The target was a DUF2384 domain-containing protein from Cysteiniphilum, or possibly one domain of it: MQLVDNLLGRANFKNKHIHAESDLYEEINQGIKSAAILRFAKSSGLTEEIVSSLIPINRKTYLRRKEMGMLDAKESDRLILIAKVYAHALEVFGTKEKVNNWLTTKNLALGERTPLELLKNSLGCQIIDNLLYRISYGIYS

The starting design was a 67-residue minibinder: MSRRYRRLRRVFRKYGFSDAFLEYFLEEYEIDKELAKQQFAHYFSLLFDATSEEVKEFERELDRILR

Predicted starting complex, target first:
Amino acid sequence: MQLVDNLLGRANFKNKHIHAESDLYEEINQGIKSAAILRFAKSSGLTEEIVSSLIPINRKTYLRRKEMGMLDAKESDRLILIAKVYAHALEVFGTKEKVNNWLTTKNLALGERTPLELLKNSLGCQIIDNLLYRISYGIYS
Amino acid sequence: MSRRYRRLRRVFRKYGFSDAFLEYFLEEYEIDKELAKQQFAHYFSLLFDATSEEVKEFERELDRILR
């Protein structure tokens, strides 16, 4: 999970080394720094507005989180899940420019929704992750 | 296996796609024929860094079979 901590910013985690899924589980329960949203926006090239719209946080709460420095467990769970899926997409497509192109293009497998739209909840994130495996398998199998 | 399927498989293999990817294409094609062709041409572009000319040739080869 080294790519996930790079996407979200290593300083935004309590644990300095994220090596396994279990490390992320513990980080989620504790909550990560709110700066991870801005860092993910910078790392991915998605806007702060897009990134914040994918987690269960309204605008007023988000501004407060930016000032306070910490996300709660539910917000952290969603952001980490999104980062994991994004990291998987990077493995498949190679660059953030290609990933973002794919994320914003309507897709028949998703009922003509964009992959980005599905990242708004955990089921959608799983659907996107499965689709990424299918794309990978279709090339490398 | 139909002649159309074998011709599509040949094209997909020529461009580096597995038979599993062809099966995925055929599922999408049953939903919306034109959008499936566009979507898979886009996958070719993204996954193989294909030039626009290479993508257009892929599309033409598909169209010859699917027309």

The site on the target combined a largely hydrophobic helical surface (Phe93, Trp102, Leu131, Ile135, Ile139), a loop carrying Asn107, Leu108 and Ala109, and the C-terminal stretch around Gly138. Lys98 and Arg134 supplied positive charges. The binder met this site with helices 2 and 3 and their adjoining loops. Below, residues numbered above 67 always belong to the target, and all others to the binder.

All structures and outcomes here are computed predictions, with no affinity measurements behind them. Each variant was made from and compared with the best design so far, called the reference.

## Variant 1: position 46

L46V was predicted to destabilize the complex severely. Leu46, in helix 3, had packed against the target's Phe93, Lys98 and Trp102 and shared a backbone hydrogen bond with Lys98. The variant could not be placed reliably on the target. Valine is shorter and less favorable in helices, so it may have failed to reach this patch or disturbed the helix. The starting design remained the reference.

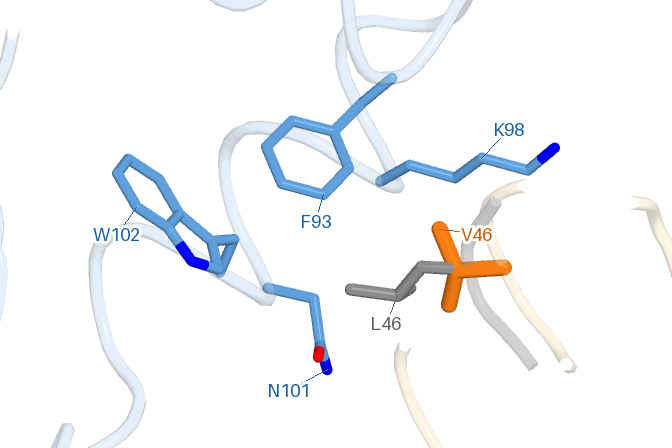
L46V beside the target's Phe93, Lys98, Asn101 and Trp102, with the old side chain in gray, the new one in orange and target residues in blue. These views use one predicted model apiece and draw its polar contacts as dashes; the text follows the consensus of the predictions, so the two can differ.

## Variant 2: position 24

Y24F was expected to enhance affinity. Tyr24, in helix 2, had rested on the target's Leu131 and Arg134 without forming a hydrogen bond to either. Phenylalanine kept both contacts and added Ala109. Removing a hydroxyl with no target partner probably suited this mostly nonpolar spot, even though Ala20 and Tyr43 lost some contacts elsewhere. This variant became the reference.

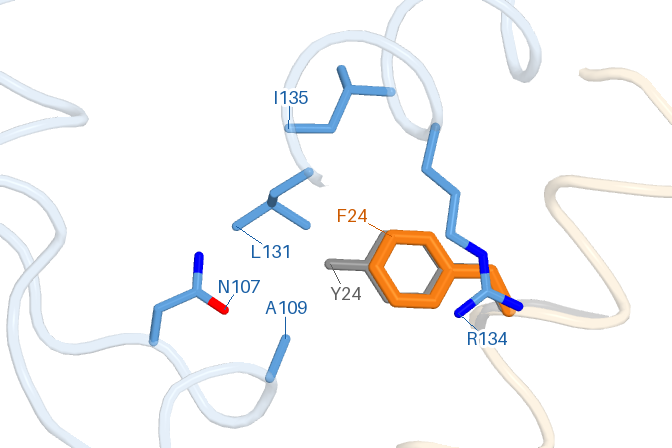
Y24F among the target's Asn107, Ala109, Leu131, Arg134 and Ile135.

## Variant 3: position 21

F21Q was predicted to be neutral. The helix 2 phenylalanine had lain against the target's Gly138, whereas glutamine packed on Ile135 and hydrogen-bonded to its backbone. Phe24 also reached Ile135, but Phe17 lost Ile139, and Ser18 lost its packing and backbone-to-backbone bond with Gly138. These gains and losses apparently cancelled, and the change was not kept.

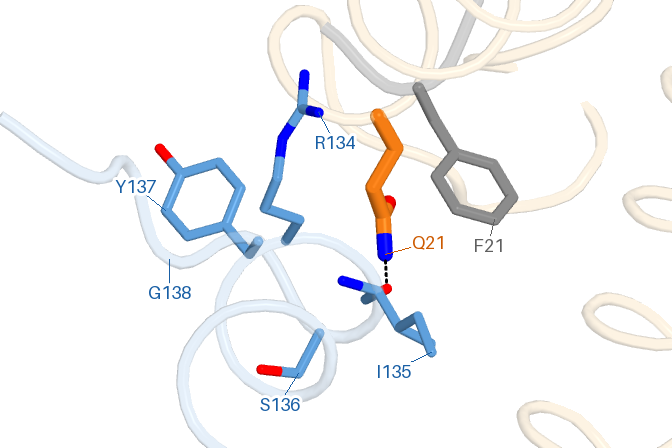
F21Q alongside target residues Arg134 through Gly138.

## Variant 4: positions 27 and 32

E27A/D32E ranked worse than the reference. Alanine removed the salt bridge from Glu27, in helix 2, to the target's Arg134. In the following loop, Glu32 packed on Leu108 as aspartate had, and no longer sat close to the like-charged Glu112. Phe17 and Phe24 also lost packing. The missing salt bridge was a plausible cause, but the two changes were not separated, and both were dropped.

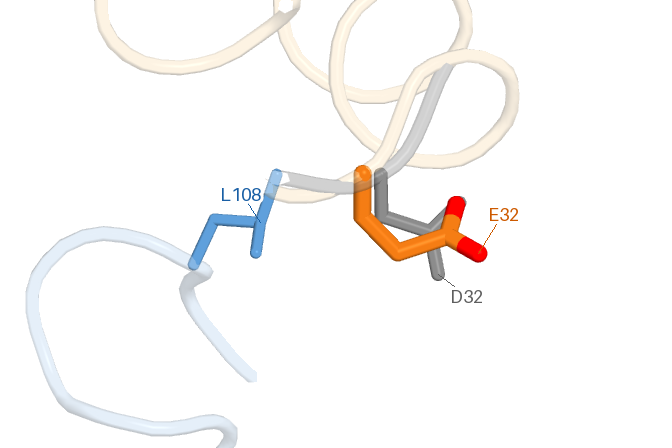
The D32E change next to the target's Leu108.

## Variant 5: positions 18 and 24

S18I/F24D gave a large predicted loss. Ser18, in the loop before helix 2, had hydrogen-bonded to the target backbone at Tyr137 and Gly138, and Phe24 had covered Ala109, Leu131 and Arg134. No dependable binding arrangement emerged for the variant. Isoleucine lacks serine's hydroxyl, and aspartate put a charge where a nonpolar ring had been, so either could have been responsible. Neither was retained.

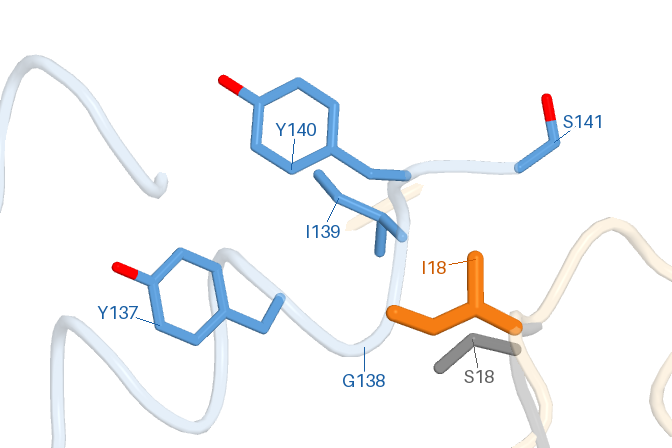
S18I near target residues Tyr137 through Ser141, with the variant laid onto the earlier design's pose.

## Variant 6: positions 39 and 42

Q39N/H42F left the ranking essentially unchanged. In helix 3, Gln39 had hydrogen-bonded to the backbone of the target's Leu108, which the shorter asparagine only grazed. Phe42 traded histidine's hydrogen bond with Asn101 for packing on Asn101, Trp102 and Thr105. Glu28 also lost its hold on Ala109. The new aromatic packing may have offset these losses, though the pair could not establish that. The reference stayed as it was.

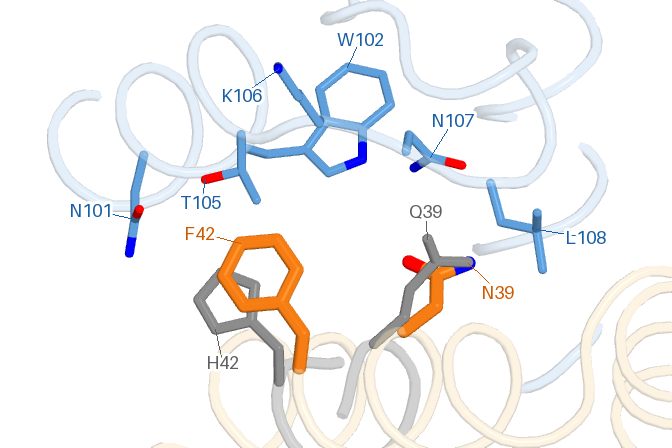
H42F and Q39N with the target's Asn101, Trp102 and Thr105 through Leu108.

## Variant 7: position 36

A36I was expected to reduce affinity. Ala36, in helix 3, had hardly met the target's Leu108, and isoleucine packed against it. Ala20, His42 and Leu46 gained contacts too. However, the hydrogen bonds from Ser18 to the Tyr137 backbone and from Glu28 to the Ala109 backbone disappeared, along with Phe24's packing on Ala109. The extra bulk may have nudged the binder out of position. Alanine was retained.

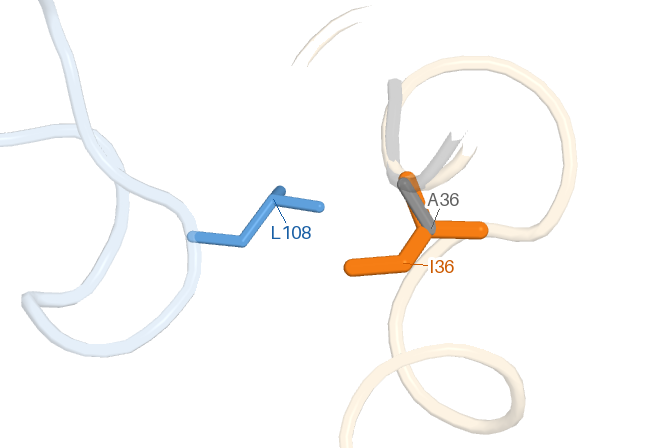
A36I facing the target's Leu108.

## Variant 8: positions 24 and 47

F24Y/L47V was predicted to be deleterious. Restoring tyrosine gave up the contact with the target's Ala109. In helix 3, valine still touched Phe93 and Ile139 but no longer reached Ile135 as Leu47 had, and the neighboring Phe48 lost Ile139. Tyrosine had already ranked below phenylalanine at position 24, so valine's share of the loss was uncertain. Both changes were discarded.

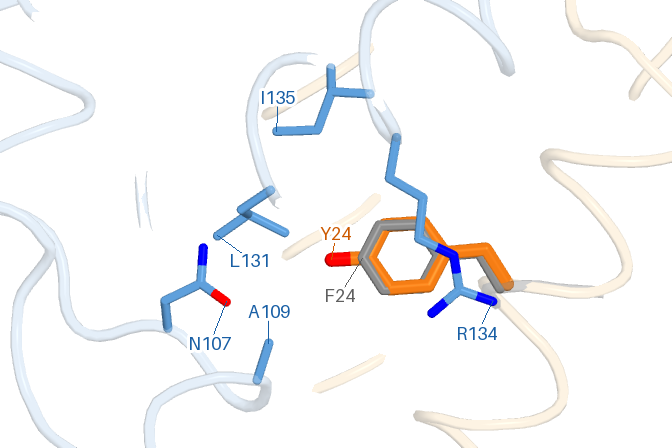
The F24Y change with the target's Asn107, Ala109, Leu131, Arg134 and Ile135.

## Variant 9: position 18

S18T was predicted to stabilize the complex. Like serine, threonine hydrogen-bonded to the backbone of the target's Tyr137 and kept the backbone-to-backbone bond with Gly138. It gave up the side-chain bond to Gly138 but extended its packing to Ile139 and Tyr140. The added methyl group probably supplied nonpolar contact while the hydroxyl still served the exposed target backbone. The design carrying Y24F and S18T became the reference.

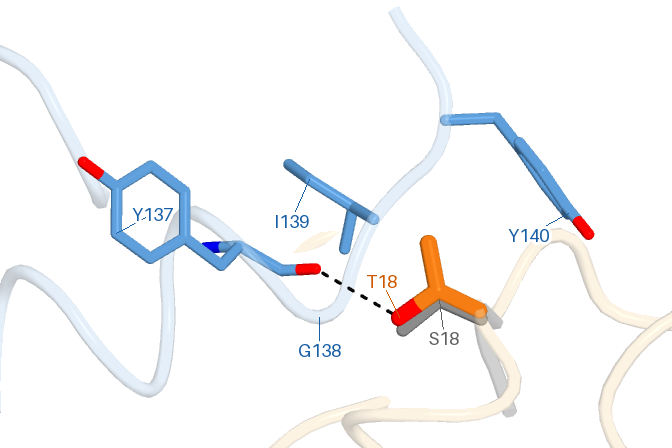
S18T against target residues Tyr137 through Tyr140.

## Variant 10: position 21

F21S ranked far worse. Serine still touched the target's Gly138 and even hydrogen-bonded to its backbone, while Thr18 switched its hydroxyl bond from Tyr137 to Gly138 and Glu28 lost its packing on Ala109. These modest shifts did not explain so large a loss. Since glutamine had been tolerated, polarity alone seemed an unlikely cause. Serine may simply have been too small to fill the space, and Phe21 stayed.

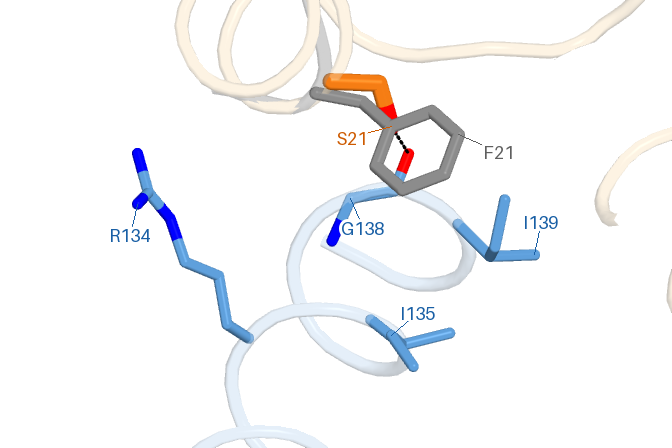
F21S near the target's Arg134, Ile135, Gly138 and Ile139.

## Variant 11: position 24

F24N was expected to reduce affinity sharply. Asparagine formed a hydrogen bond with the target's Arg134 but surrendered the ring's packing on that residue and Leu131. Nearby, Glu28 let go of Ala109, and Ile31 of Leu108. A polar contact with an arginine was apparently poor compensation for broad nonpolar coverage, consistent with the earlier preference for phenylalanine over tyrosine. The change was rejected.

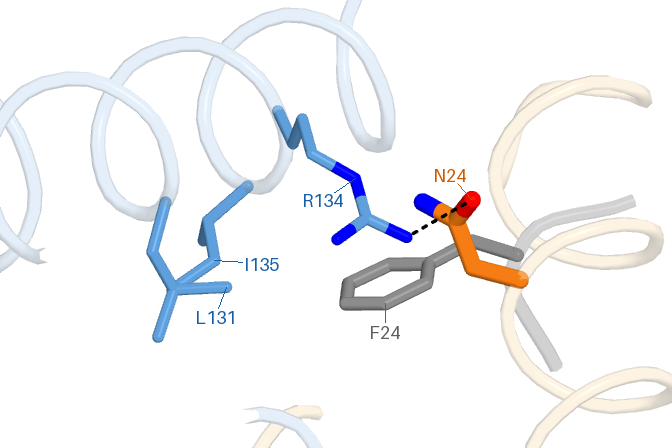
F24N beside the target's Leu131, Arg134 and Ile135.

## Variant 12: positions 16 and 39

G16V/Q39L was predicted to be strongly deleterious. Gly16, in the loop before helix 2, had only skimmed the target's Gly138, Ile139 and Tyr140, while Gln39 had hydrogen-bonded to the Leu108 backbone. The variant's position on the target could not be modelled with confidence. Valine could have strained the loop, and leucine could not make glutamine's hydrogen bond, but this pair did not distinguish the two effects. Neither was carried forward.

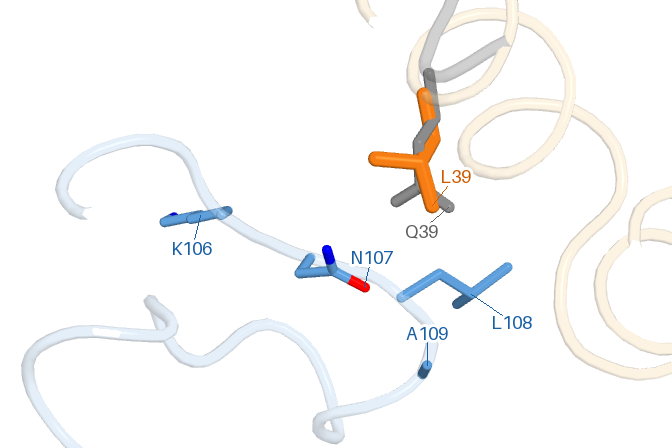
The Q39L change by target residues Lys106 through Ala109.

## Variant 13: positions 18 and 49

With T18S/D49G, the complex was predicted to be much less stable. Serine stayed on the target's Gly138 and touched Ser141, but lost threonine's bond to Tyr137 and its packing on Ile139 and Tyr140. Glycine, in the loop after helix 3, abolished Asp49's salt bridge with Lys98. Reversing S18T presumably accounted for some of the loss. Its size suggested that Asp49 mattered too, although D49G was not tested alone. The reference was unchanged.

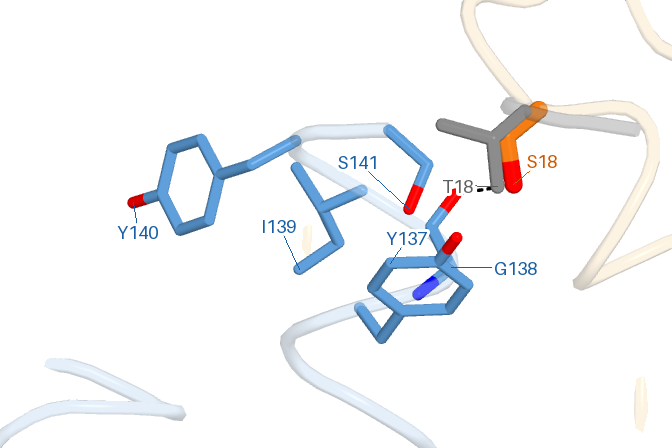
The T18S change with target residues Tyr137 through Ser141.

## Variant 14: position 47

L47F produced a predicted loss. Phenylalanine kept leucine's contacts with the target's Phe93, Ile135 and Ile139 and added Val92. Ala20 and Phe21 gained packing, but Phe48 lost Ile139, and Thr18's hydroxyl bond moved from Tyr137 to Gly138. The ring may have crowded a hydrophobic patch that leucine already fitted, so touching more residues brought no advantage. Leu47 was kept.

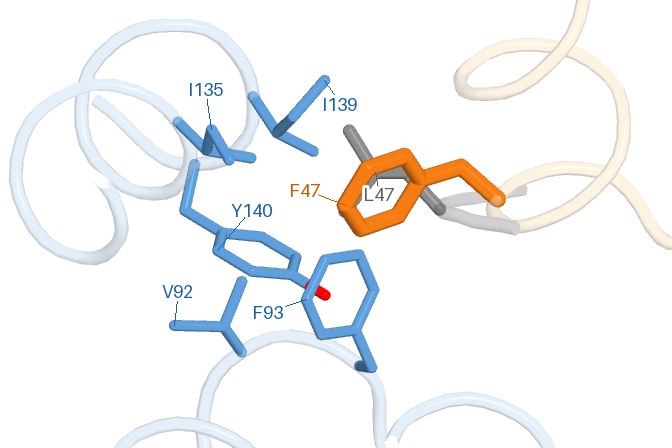
L47F among the target's Val92, Phe93, Ile135, Ile139 and Tyr140.

## Variant 15: positions 21 and 35

F21W/L35F was predicted to destabilize the complex. Trp21 added the target's Ile135 to the existing Gly138 contact. In helix 3, Phe35 reached Lys106 and Asn107 as well as leucine's partners, Leu108 and Glu112. Tyr43 gained contact with Trp102, but Phe17 and Phe48 both lost Ile139. The larger rings may have displaced these neighbors, though neither could be singled out. Both were set aside.

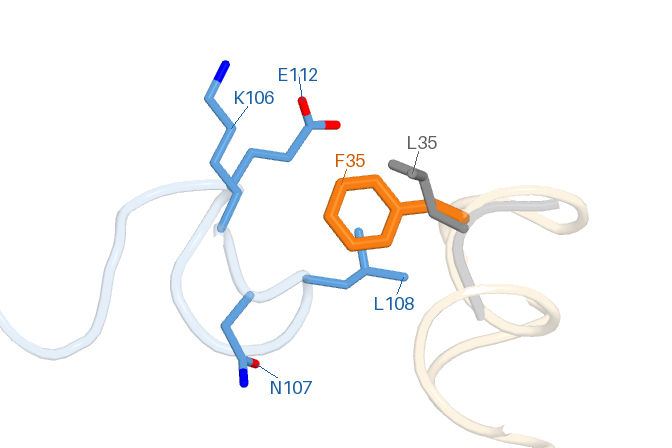
The L35F change near the target's Lys106, Asn107, Leu108 and Glu112.

## Variant 16: position 39

Q39L on its own ranked far worse. Leucine packed on the target's Asn107 but lost the hydrogen bond to the Leu108 backbone, and Glu28 no longer packed on Leu108. This change was thus sufficient for a loss like that of variant 12. Asparagine had also lacked the bond, yet was tolerated alongside H42F, so the trouble may have included placing a nonpolar group against polar loop atoms. Gln39 remained.

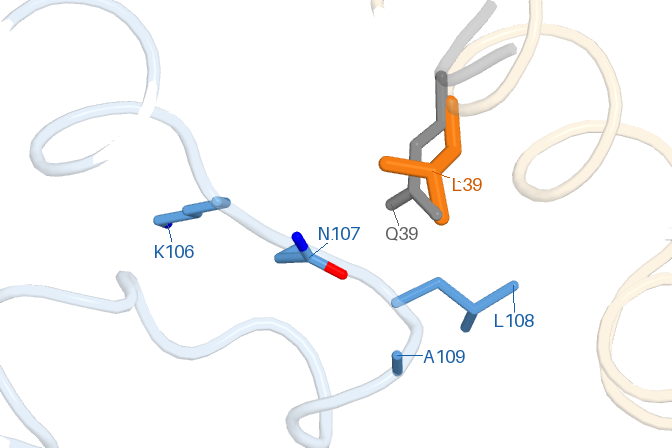
Q39L beside target residues Lys106 through Ala109.

## Variant 17: position 16

G16Y was expected to have little effect on affinity. Despite its size, tyrosine made only the same glancing contact as glycine with the target's Gly138, Ile139 and Tyr140, and Ile31 lost its packing on Leu108. Position 16 appeared to lie at the rim of the interface and did not strictly require glycine. The change was not adopted.

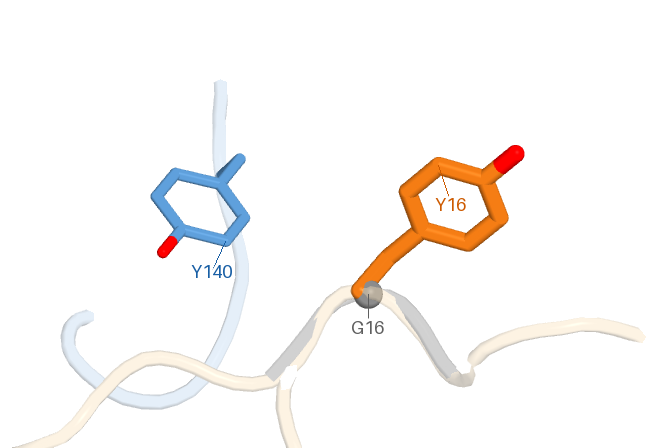
G16Y near the target's Tyr140.

## Variant 18: positions 28 and 48

E28L/F48K was predicted to be beneficial. In helix 2, Leu28 kept glutamate's packing on the target's Leu108 and Ala109 but gave up the hydrogen bond to the Ala109 backbone. In helix 3, Lys48 only brushed Ile139, where phenylalanine had packed. Meanwhile, Gln39 gained packing and a hydrogen bond with Asn107, and Tyr43 hydrogen-bonded to Trp102. Leucine may have suited its nonpolar neighbors better than a carboxylate did, but the credit could not be divided between the changes. Both were kept.

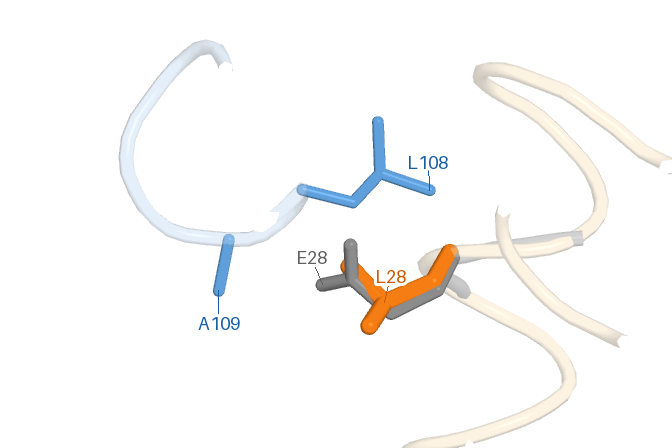
The E28L change against the target's Leu108 and Ala109.

## The resulting design

The best design overall carried S18T/Y24F/E28L/F48K: MSRRYRRLRRVFRKYGFTDAFLEFFLELYEIDKELAKQQFAHYFSLLKDATSEEVKEFERELDRILR

It ranked far better than the starting design, and its interface was predicted with confidence.

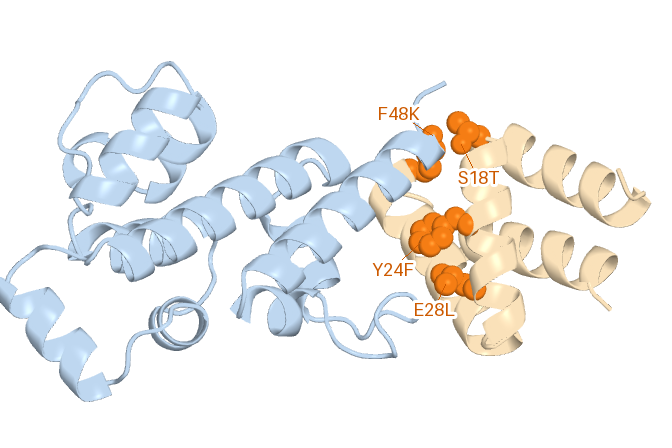
The whole final complex, with the target in pale blue, the binder in pale orange and side chains that differ from the start as orange spheres.

## What the predictions favor

The predictions favored nonpolar side chains of the right size on the target's hydrophobic surface. These were phenylalanine at binder position 24 over Ala109, Leu131 and Arg134, leucine at 46 against Phe93 and Lys98, and leucine at 47 against Phe93, Ile135 and Ile139. Tyr43, which was never varied, packed beside them and hydrogen-bonded to Trp102 and Asn107. Position 21 appeared to need a fairly large side chain, with phenylalanine and glutamine ranking alike. Leu28 and Lys48 were favored as a pair.

Where the target exposed its backbone, the predictions favored polar partners: threonine at 18 beside Tyr137 and Gly138, and glutamine at 39 beside Asn107 and Leu108. The salt bridges from Glu27 to Arg134 and from Asp49 to Lys98 seemed worth preserving, although each was removed only together with another change.

The clearest predicted liabilities were valine at 46, serine at 21, asparagine at 24 and leucine at 39. Added bulk at 36 or 47 was also disfavored, even though it created new contacts.